# Mutating a minibinder against EthD

The target was the ethyl tert-butyl ether degradation protein EthD, from Pseudomonadota.

Target sequence: MLKQIVLLKRRPGMTMEEFKDYYENVHSKLGEKYMPLARRYFRRYVCPEPNPITRQVEELDFDVVMEIWWDSREDFESTMESIGSGEIHRLFVEDEKKIFDRHSNRVFTVEEKESVMDRSWEGC

Starting binder sequence: PLTADEAKARYKAAPPEERSEVVREAAEAFRELTEELQALRASGDATADEIEDALDETYGFGQSFLLFLKRHGSPDLPAFARLFEAFQRSQ

Here is the predicted structure of the unmutated complex.
């Protein structure tokens, strides 16, 4: 499983309500249409928590953690190739300009390490 | 000028012995885009949005065609990758 993560900030002048509405009803539909090899497609809207040192809720540089899960790097690269040029690319770029502060975008994949958690401890 | 989609279509239509010429033509189209972007930045007349759109087009061509060559097992992949990497370093 390859997990692609994108940190995204709403366009200046947009409320979170407007941002979520546009993302869920418009922009995400491009992804659903043009990324048929995606296994999962998430928009994880950020709910800020207090900074664990200062105890203040700080403004973050992103409003959503978007994730796309791919079965393989081949599926990811095939999709990037197909949407990376021509009319499909132009559709994505033009729609991105309507919803995101595009300079704030941060794109990466992750190396995932998972702990096995023992929840069966019964009070000793 | 030759687009990435046109280059991909010509590559697929070409007999194997002609495919290297298609890649050379795509490499030249990509170089032209990199030169146009450099000229746009140097002019002092371009808006930030115009530079951003030109960068996006140049990068999109390079990356999309690179991934295409990889998917099709092209023997010309290393040569094109060096060109794309040189562009990335110049940013």
């Amino acid at each position: 499983m390859l997990k692609q993560i994108v940190l995204l900030k709403r366009r200046p002048g947009m409320t979170m309500e407007e941002f979520k509405d546009y993302y869920e009803n418009v922009h995400s539909k491009l992804g659903e249409k043009y990324m048929p090899l995606a296994r999962r497609y998430f928009r994880r809207y950020v709910c800020p928590e207090p900074n664990p040192i200062t105890r203040q809720v700080e403004e973050l540089d992103f409003d959503v953690v978007m994730e796309i899960w791919w079965d393989s790097r081949e599926d990811f690269e095939s999709t990037m190739e197909s949407i990376g040029s021509g009319e499909i690319h132009r559709l994505f770029v033009e729609d991105e300009k309507k919803i995101f502060d595009r300079h704030s975008n941060r794109v990466f994949t992750v190396e995932e390490k998972e702990s096995v958690m023992d929840r069966s401890w019964e009070g000793c | 000028p030759l687009t990435a989609d046109e280059a991909k279509a010509r590559y697929k239509a070409a007999p194997p012995e002609e495919r290297s010429e298609v890649v050379r033509e795509a490499a030249e189209a990509f170089r032209e885009l990199t030169e146009e972007l450099q000229a746009l930045r140097a002019s002092g007349d371009a808006t930030a949005d115009e530079i951003e759109d030109a960068l996006d087009e140049t990068y999109g061509f390079g990356q999309s065609f690179l991934l295409f060559l990889k998917r099709h097992g092209s023997p010309d992949l290393p040569a094109f990758a060096r060109l794309f990497e040189a562009f990335q370093r110049s940013q």

Every structure and every change in binding described here was predicted by computation, not measured.

Design 1. Carrying p.Gly60Ala, the binder was predicted to bind better than the starting sequence. In the binder's third helix, Gly60 had only grazed target Gly84, whereas Ala60 rested against target His89. The added methyl group probably filled a small space, and alanine also suits a helix better than glycine does. This design became the parent sequence, the one on which further mutations were made.

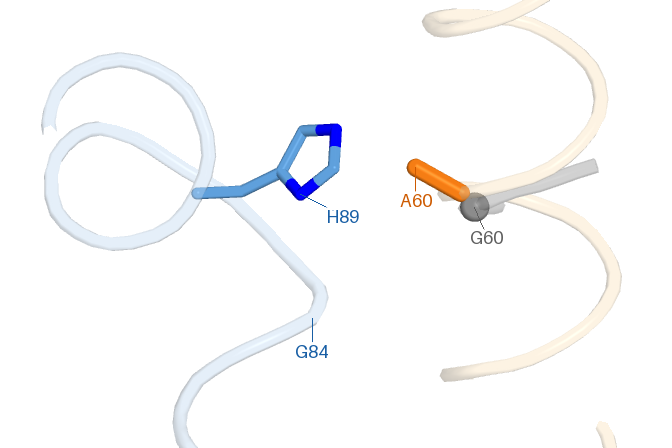
Binder p.Gly60Ala with target Gly84 and His89; close-ups show the old side chain in gray, the new one in orange and target residues in blue. Throughout, dashed lines are the polar contacts of just the one model drawn; only those that persist from model to model count as bonds in the text.

Design 2. The p.Glu52Asp + p.Ser64Thr variant was expected to bind more strongly than the parent sequence. In helix 3, the shorter Asp52 kept a hydrogen bond to target His103 but lost the salt bridge to target Arg102, while Thr64 extended its position's packing from target Gly84 to Ser85 as well. Binder Asp56 also lost its bridge to that arginine, and binder Asp5 its packing against target Ser85. Threonine's extra methyl may have outweighed these losses, but neither mutation was tested alone. Both were kept.

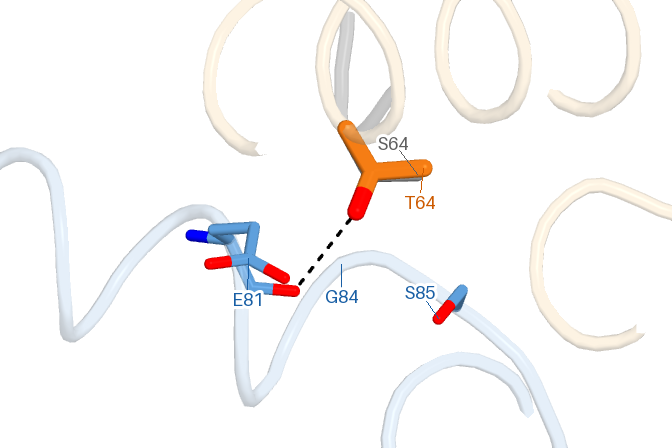
Binder p.Ser64Thr with target Glu81, Gly84 and Ser85.

Design 3. The model suggested that p.Phe68Tyr left affinity about where it was. Either aromatic ring at this helix 3 position lay against target Glu81, and the new hydroxyl found no partner on the target. Nearby, binder Thr64 exchanged packing against target Gly84 for a hydrogen bond to its backbone. The parent sequence was retained.

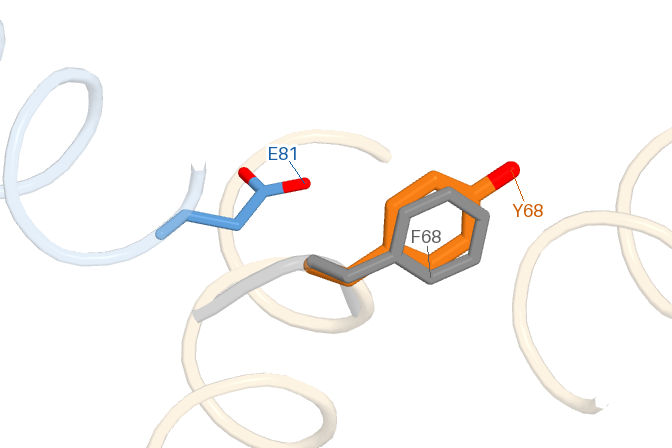
Binder p.Phe68Tyr with target Glu81.

Design 4. Carrying p.Lys8Gln + p.Asp53Ala + p.Phe68Tyr, the binder was predicted to bind far worse than the parent sequence. Two salt bridges disappeared: from Lys8, in helix 1, to target Glu81, and from Asp53, in helix 3, to target Lys97. Binder Ala60 also shifted from target His89 to Ser85. Tyr68 still met target Glu81 and had been neutral alone, so the lost charge pairs were the likelier cause. The mutations were discarded.

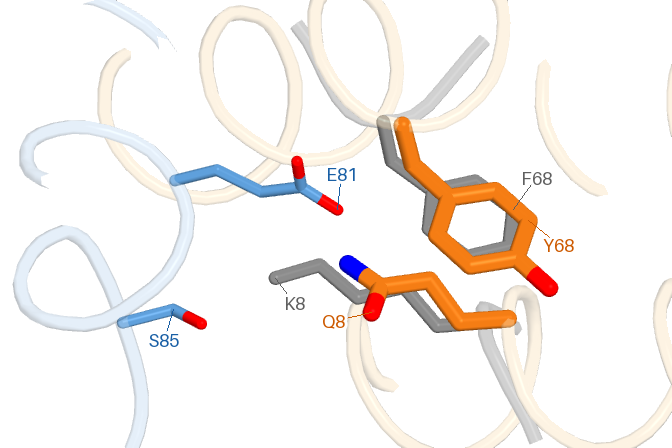
Binder p.Lys8Gln + p.Phe68Tyr with target Glu81 and Ser85.

Design 5. The p.Asp5Ser + p.Asp53Glu + p.Asp56Gln variant was expected to bind far more weakly than the parent sequence, and was dropped. Binder Asp5 and Asp56 had hydrogen-bonded to target Ser85 and His89, respectively, and Asp53 had paired with target Lys97. The variant could not be placed reliably on the target, so its contacts were unknown. Short acidic side chains may have mattered, though no single mutation could be blamed.

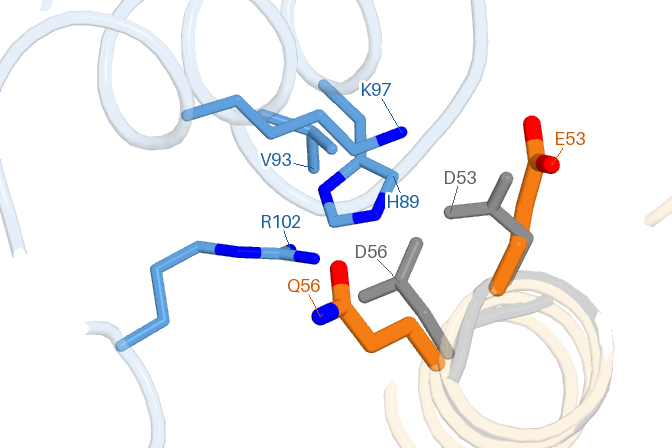
Binder p.Asp56Gln + p.Asp53Glu, overlaid on the parent's pose, with target His89, Val93, Lys97 and Arg102.

Design 6. The model suggested that p.Leu40Val + p.Gln63Arg + p.Leu66Met raised affinity. Unlike the glutamine it replaced, Arg63 in helix 3 reached target Met80, and binder Arg71 gained a hydrogen bond to target Ser78. Binder positions 40, in helix 2, and 66, in helix 3, made no lasting target contact before or after. Arginine's long side chain plausibly offered the methionine a packing surface, although indirect help from the other mutations remained possible. All three were carried forward.

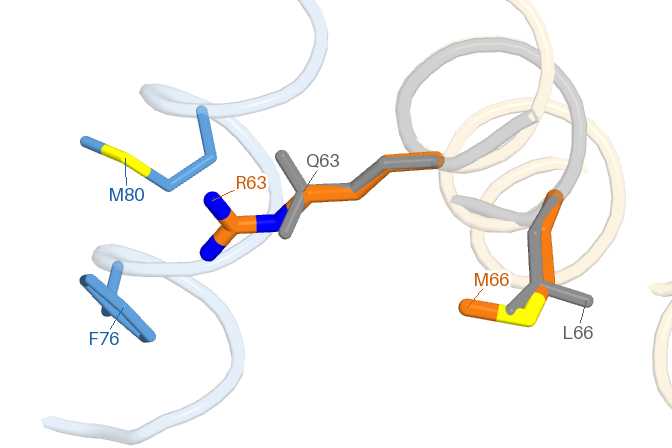
Binder p.Gln63Arg + p.Leu66Met with target Phe76 and Met80.

Design 7. With p.Lys8Phe + p.Asp52Ser, the binder was predicted to bind far worse than the parent sequence. Binder Lys8 had formed a salt bridge with target Glu81 and hydrogen bonds to that residue's backbone and to target Ser85. In this parent, binder Asp52 engaged both Arg102 and His103 of the target. Neither replacement could supply a charge, which may explain why no dependable binding arrangement emerged. Neither was kept.

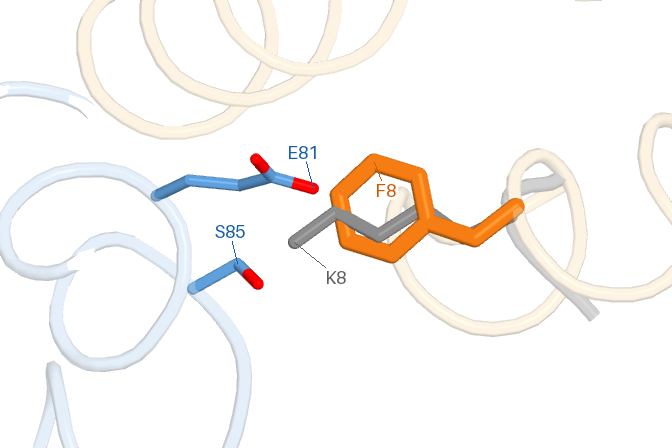
Binder p.Lys8Phe with target Glu81 and Ser85.

Design 8. The p.Asp56Lys + p.Ala60Phe + p.Phe68Val variant was expected to show far weaker binding than the parent sequence, and was set aside. Binder Asp56 and Ala60 had both touched target His89, while Phe68 had covered target Glu81. The new complex was too uncertain to interpret. Charge reversal, added bulk beside the histidine and loss of an aromatic ring could each have disturbed helix 3's fit.

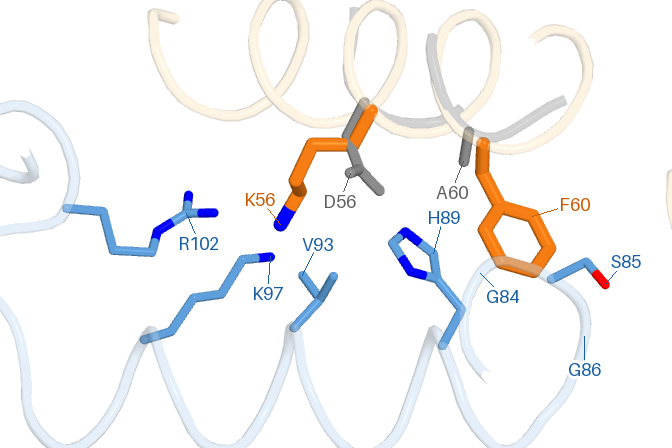
Binder p.Asp56Lys + p.Ala60Phe, overlaid on the parent's pose, with target Gly84, Ser85, Gly86, His89, Val93, Lys97 and Arg102.

Design 9. The model suggested that p.Thr64Asn left affinity essentially unchanged. Asn64 preserved the hydrogen bond to the backbone of target Glu81 and the packing against target Ser85, though not against Gly84. Binder Lys8 and Arg71 lost hydrogen bonds at no evident cost, suggesting that those bonds were dispensable in this setting. The parent sequence kept its threonine.

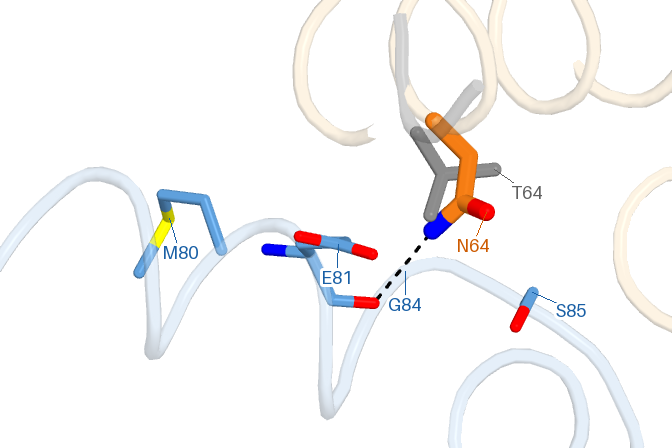
Binder p.Thr64Asn with target Met80, Glu81, Gly84 and Ser85.

Design 10. Carrying p.Leu67Tyr, the binder was predicted to bind worse than the parent sequence. Leu67, in helix 3, had nestled among target Glu77, Met80 and Glu81; tyrosine contacted only the first two. Binder Lys8 and Thr64 both lost hydrogen bonds to the backbone of target Glu81, although Thr64 found other contacts. The larger ring probably fitted poorly and unsettled its neighbours, and leucine stayed.

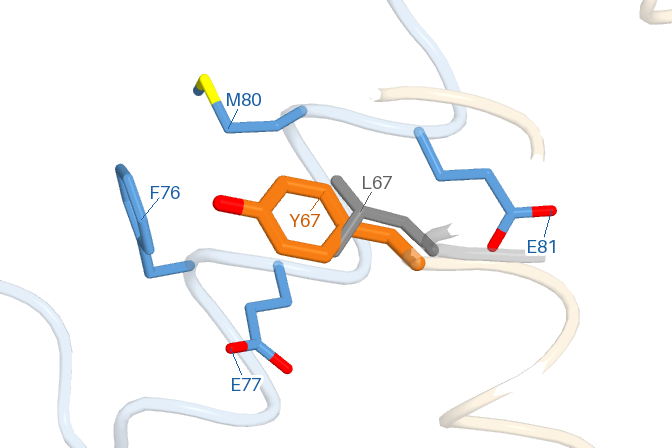
Binder p.Leu67Tyr with target Phe76, Glu77, Met80 and Glu81.

Design 11. The p.Lys8His + p.Asp52Asn variant was expected to bind far more weakly than the parent sequence. His8 still lay against target Glu81, but without lysine's salt bridge or hydrogen bonds. Asn52 lost the bridge to target Arg102 and scarcely reached target His103. Polarity apparently could not replace charge and reach at one or both positions, and the pair was rejected.

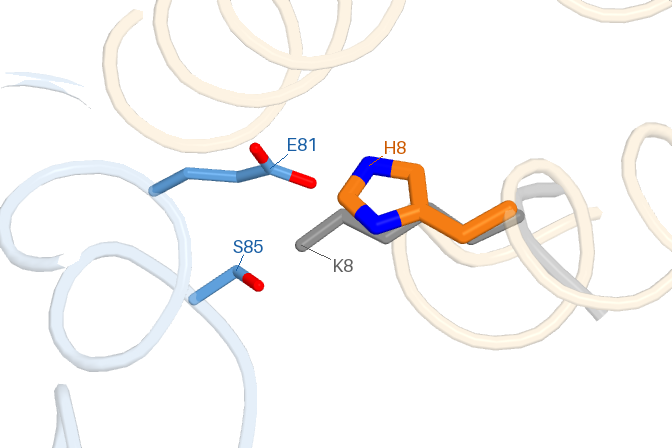
Binder p.Lys8His with target Glu81 and Ser85.

Design 12. The model suggested that p.Ala4Thr + p.Glu85Asp left affinity higher than before. In helix 1, Thr4 settled against target Ser85, which alanine had only brushed. The binder's own residue 85, in helix 4, made no stable target contact in either form. Binder Thr64 moved its hydrogen bond from the backbone of target Glu81 to that of Gly84, and traded packing against target Ser85 for Glu81. The fuller contact at position 4 was a plausible but unproven explanation. Both mutations entered the parent sequence.

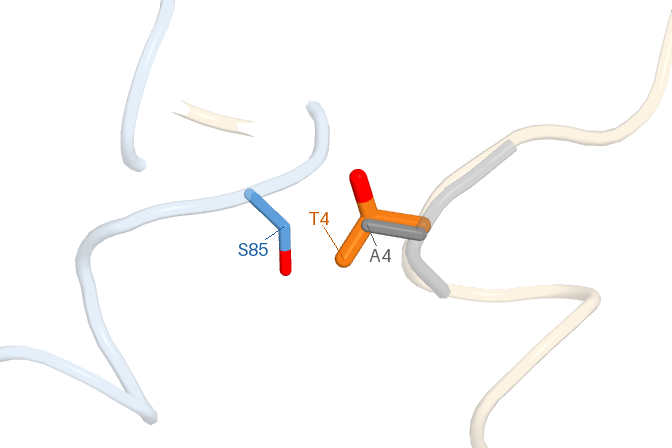
Binder p.Ala4Thr with target Ser85.

Design 13. Carrying p.Arg10Ala, the binder was predicted to bind much like the parent sequence. Although close to Lys8 in helix 1, neither side chain engaged the target, which probably explained why this charge could be spared. Binder Asp52 gained packing against target His103 without evident benefit. The mutation was not adopted.

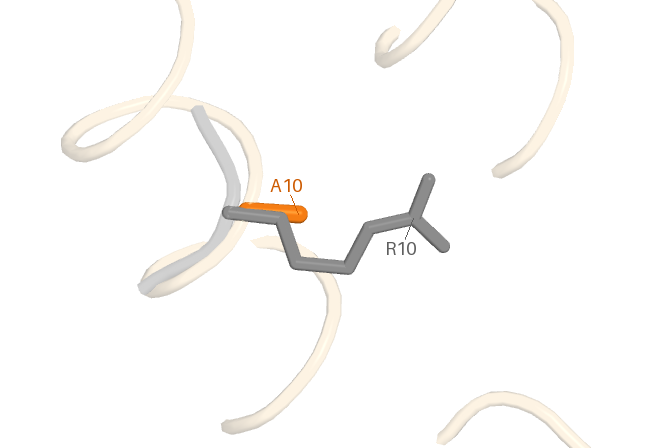
Binder p.Arg10Ala, with no target residue near enough to draw.

Design 14. The p.Lys8Asn + p.Ala60Phe variant was expected to show far weaker binding than the parent sequence. The short, neutral Asn8 hardly reached target Glu81, and binder Thr4 lost its packing against target Ser85. Phe60 touched target Gly84 as well as His89, so the loss of lysine's interactions seemed the simpler explanation, although a cost from the bulky ring could not be excluded. Both were discarded.

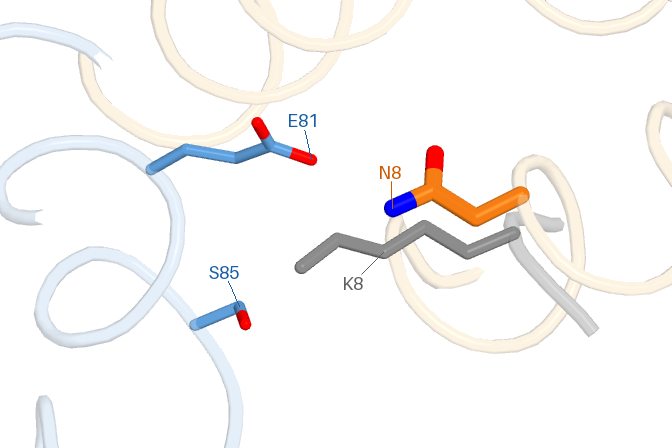
Binder p.Lys8Asn with target Glu81 and Ser85.

Design 15. The model suggested that p.Thr4Val + p.Lys8Glu + p.Arg71Lys left affinity far lower than before. Target Glu81 lost both its salt bridges: binder Glu8 now placed a negative charge beside it, and Lys71, in helix 3, barely reached it. Val4 also made only glancing contact with target Ser85. Replacing attraction with repulsion probably contributed heavily, and none of the mutations was kept.

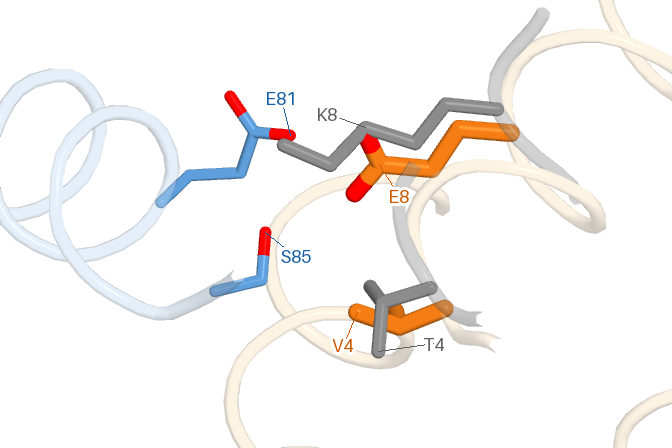
Binder p.Lys8Glu + p.Thr4Val with target Glu81 and Ser85.

Design 16. With p.Arg41Lys + p.Phe68Tyr + p.Ala79Glu, the binder was predicted to bind about as well as the parent sequence. Binder positions 41, in helix 2, and 79, in helix 4, formed no persistent target contacts. Tyr68 again reproduced phenylalanine's packing against target Glu81, consistent with design 3. The parent sequence stood.

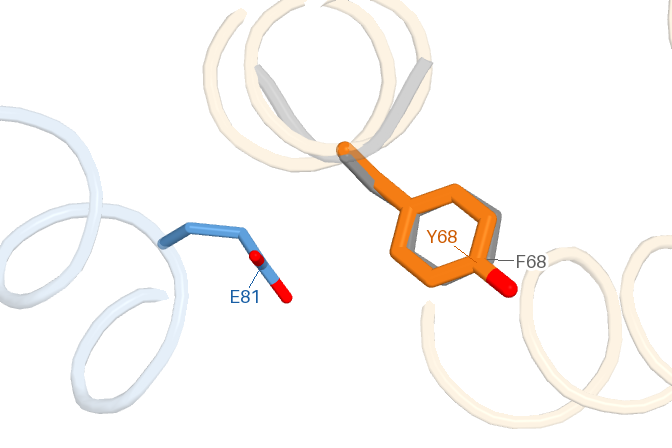
Binder p.Phe68Tyr with target Glu81.

Design 17. The p.Ala9Glu + p.Asp49Glu variant was expected to show binding on par with the parent sequence. Position 9, in helix 1, stayed out of the interface, while the longer Glu49, in helix 3, gained a salt bridge to target Lys97. That lysine already had a partner in binder Asp53, so a second may have added little. Neither mutation was carried forward.

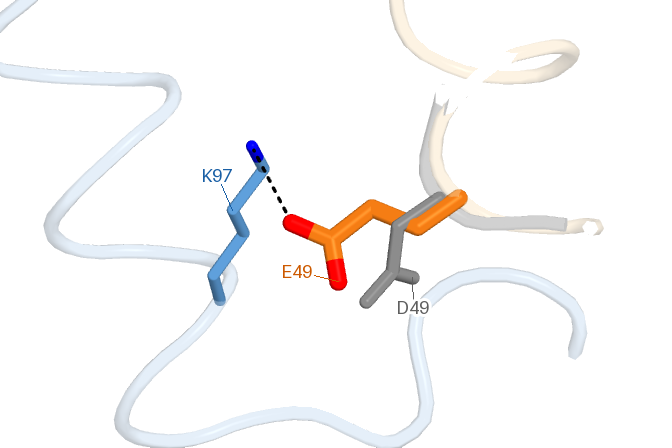
Binder p.Asp49Glu with target Lys97.

The best overall was design 12, which had a confidently modelled interface and was predicted to bind far better than the starting sequence. It carried p.Ala4Thr + p.Leu40Val + p.Glu52Asp + p.Gly60Ala + p.Gln63Arg + p.Ser64Thr + p.Leu66Met + p.Glu85Asp.

Final binder sequence: PLTTDEAKARYKAAPPEERSEVVREAAEAFRELTEELQAVRASGDATADEIDDALDETYAFGRTFMLFLKRHGSPDLPAFARLFDAFQRSQ

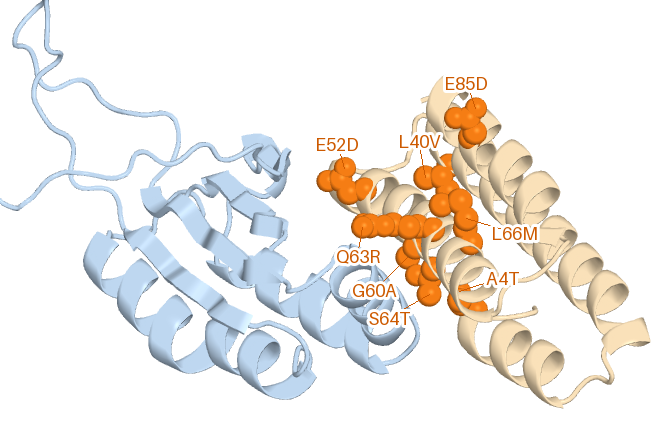
The final complex, with the target in pale blue, the binder in pale orange and side chains that differ from the start as orange spheres.

The predictions favored complementary charges on binder helices 1 and 3. Positive Lys8 and Arg71 paired with target Glu81, and Lys70 with target Glu77. Acidic Asp52 met target Arg102 and His103, and Asp53 met target Lys97, while Asp5 and Asp56 hydrogen-bonded to target Ser85 and His89, respectively.

For packing, they favored a small Ala60 against target His89, Leu67 among target Glu77, Met80 and Glu81, and either phenylalanine or tyrosine at binder position 68. Threonines at binder positions 4 and 64, and Arg63 against target Met80, also belonged to improved designs, though each arrived with other mutations.

The clearest change to avoid was replacing binder Lys8: every design that did so was predicted to bind far worse, although none changed it alone. The predictions also disfavored tyrosine at binder position 67, and combinations that removed the interface's acidic groups or put phenylalanine at binder position 60.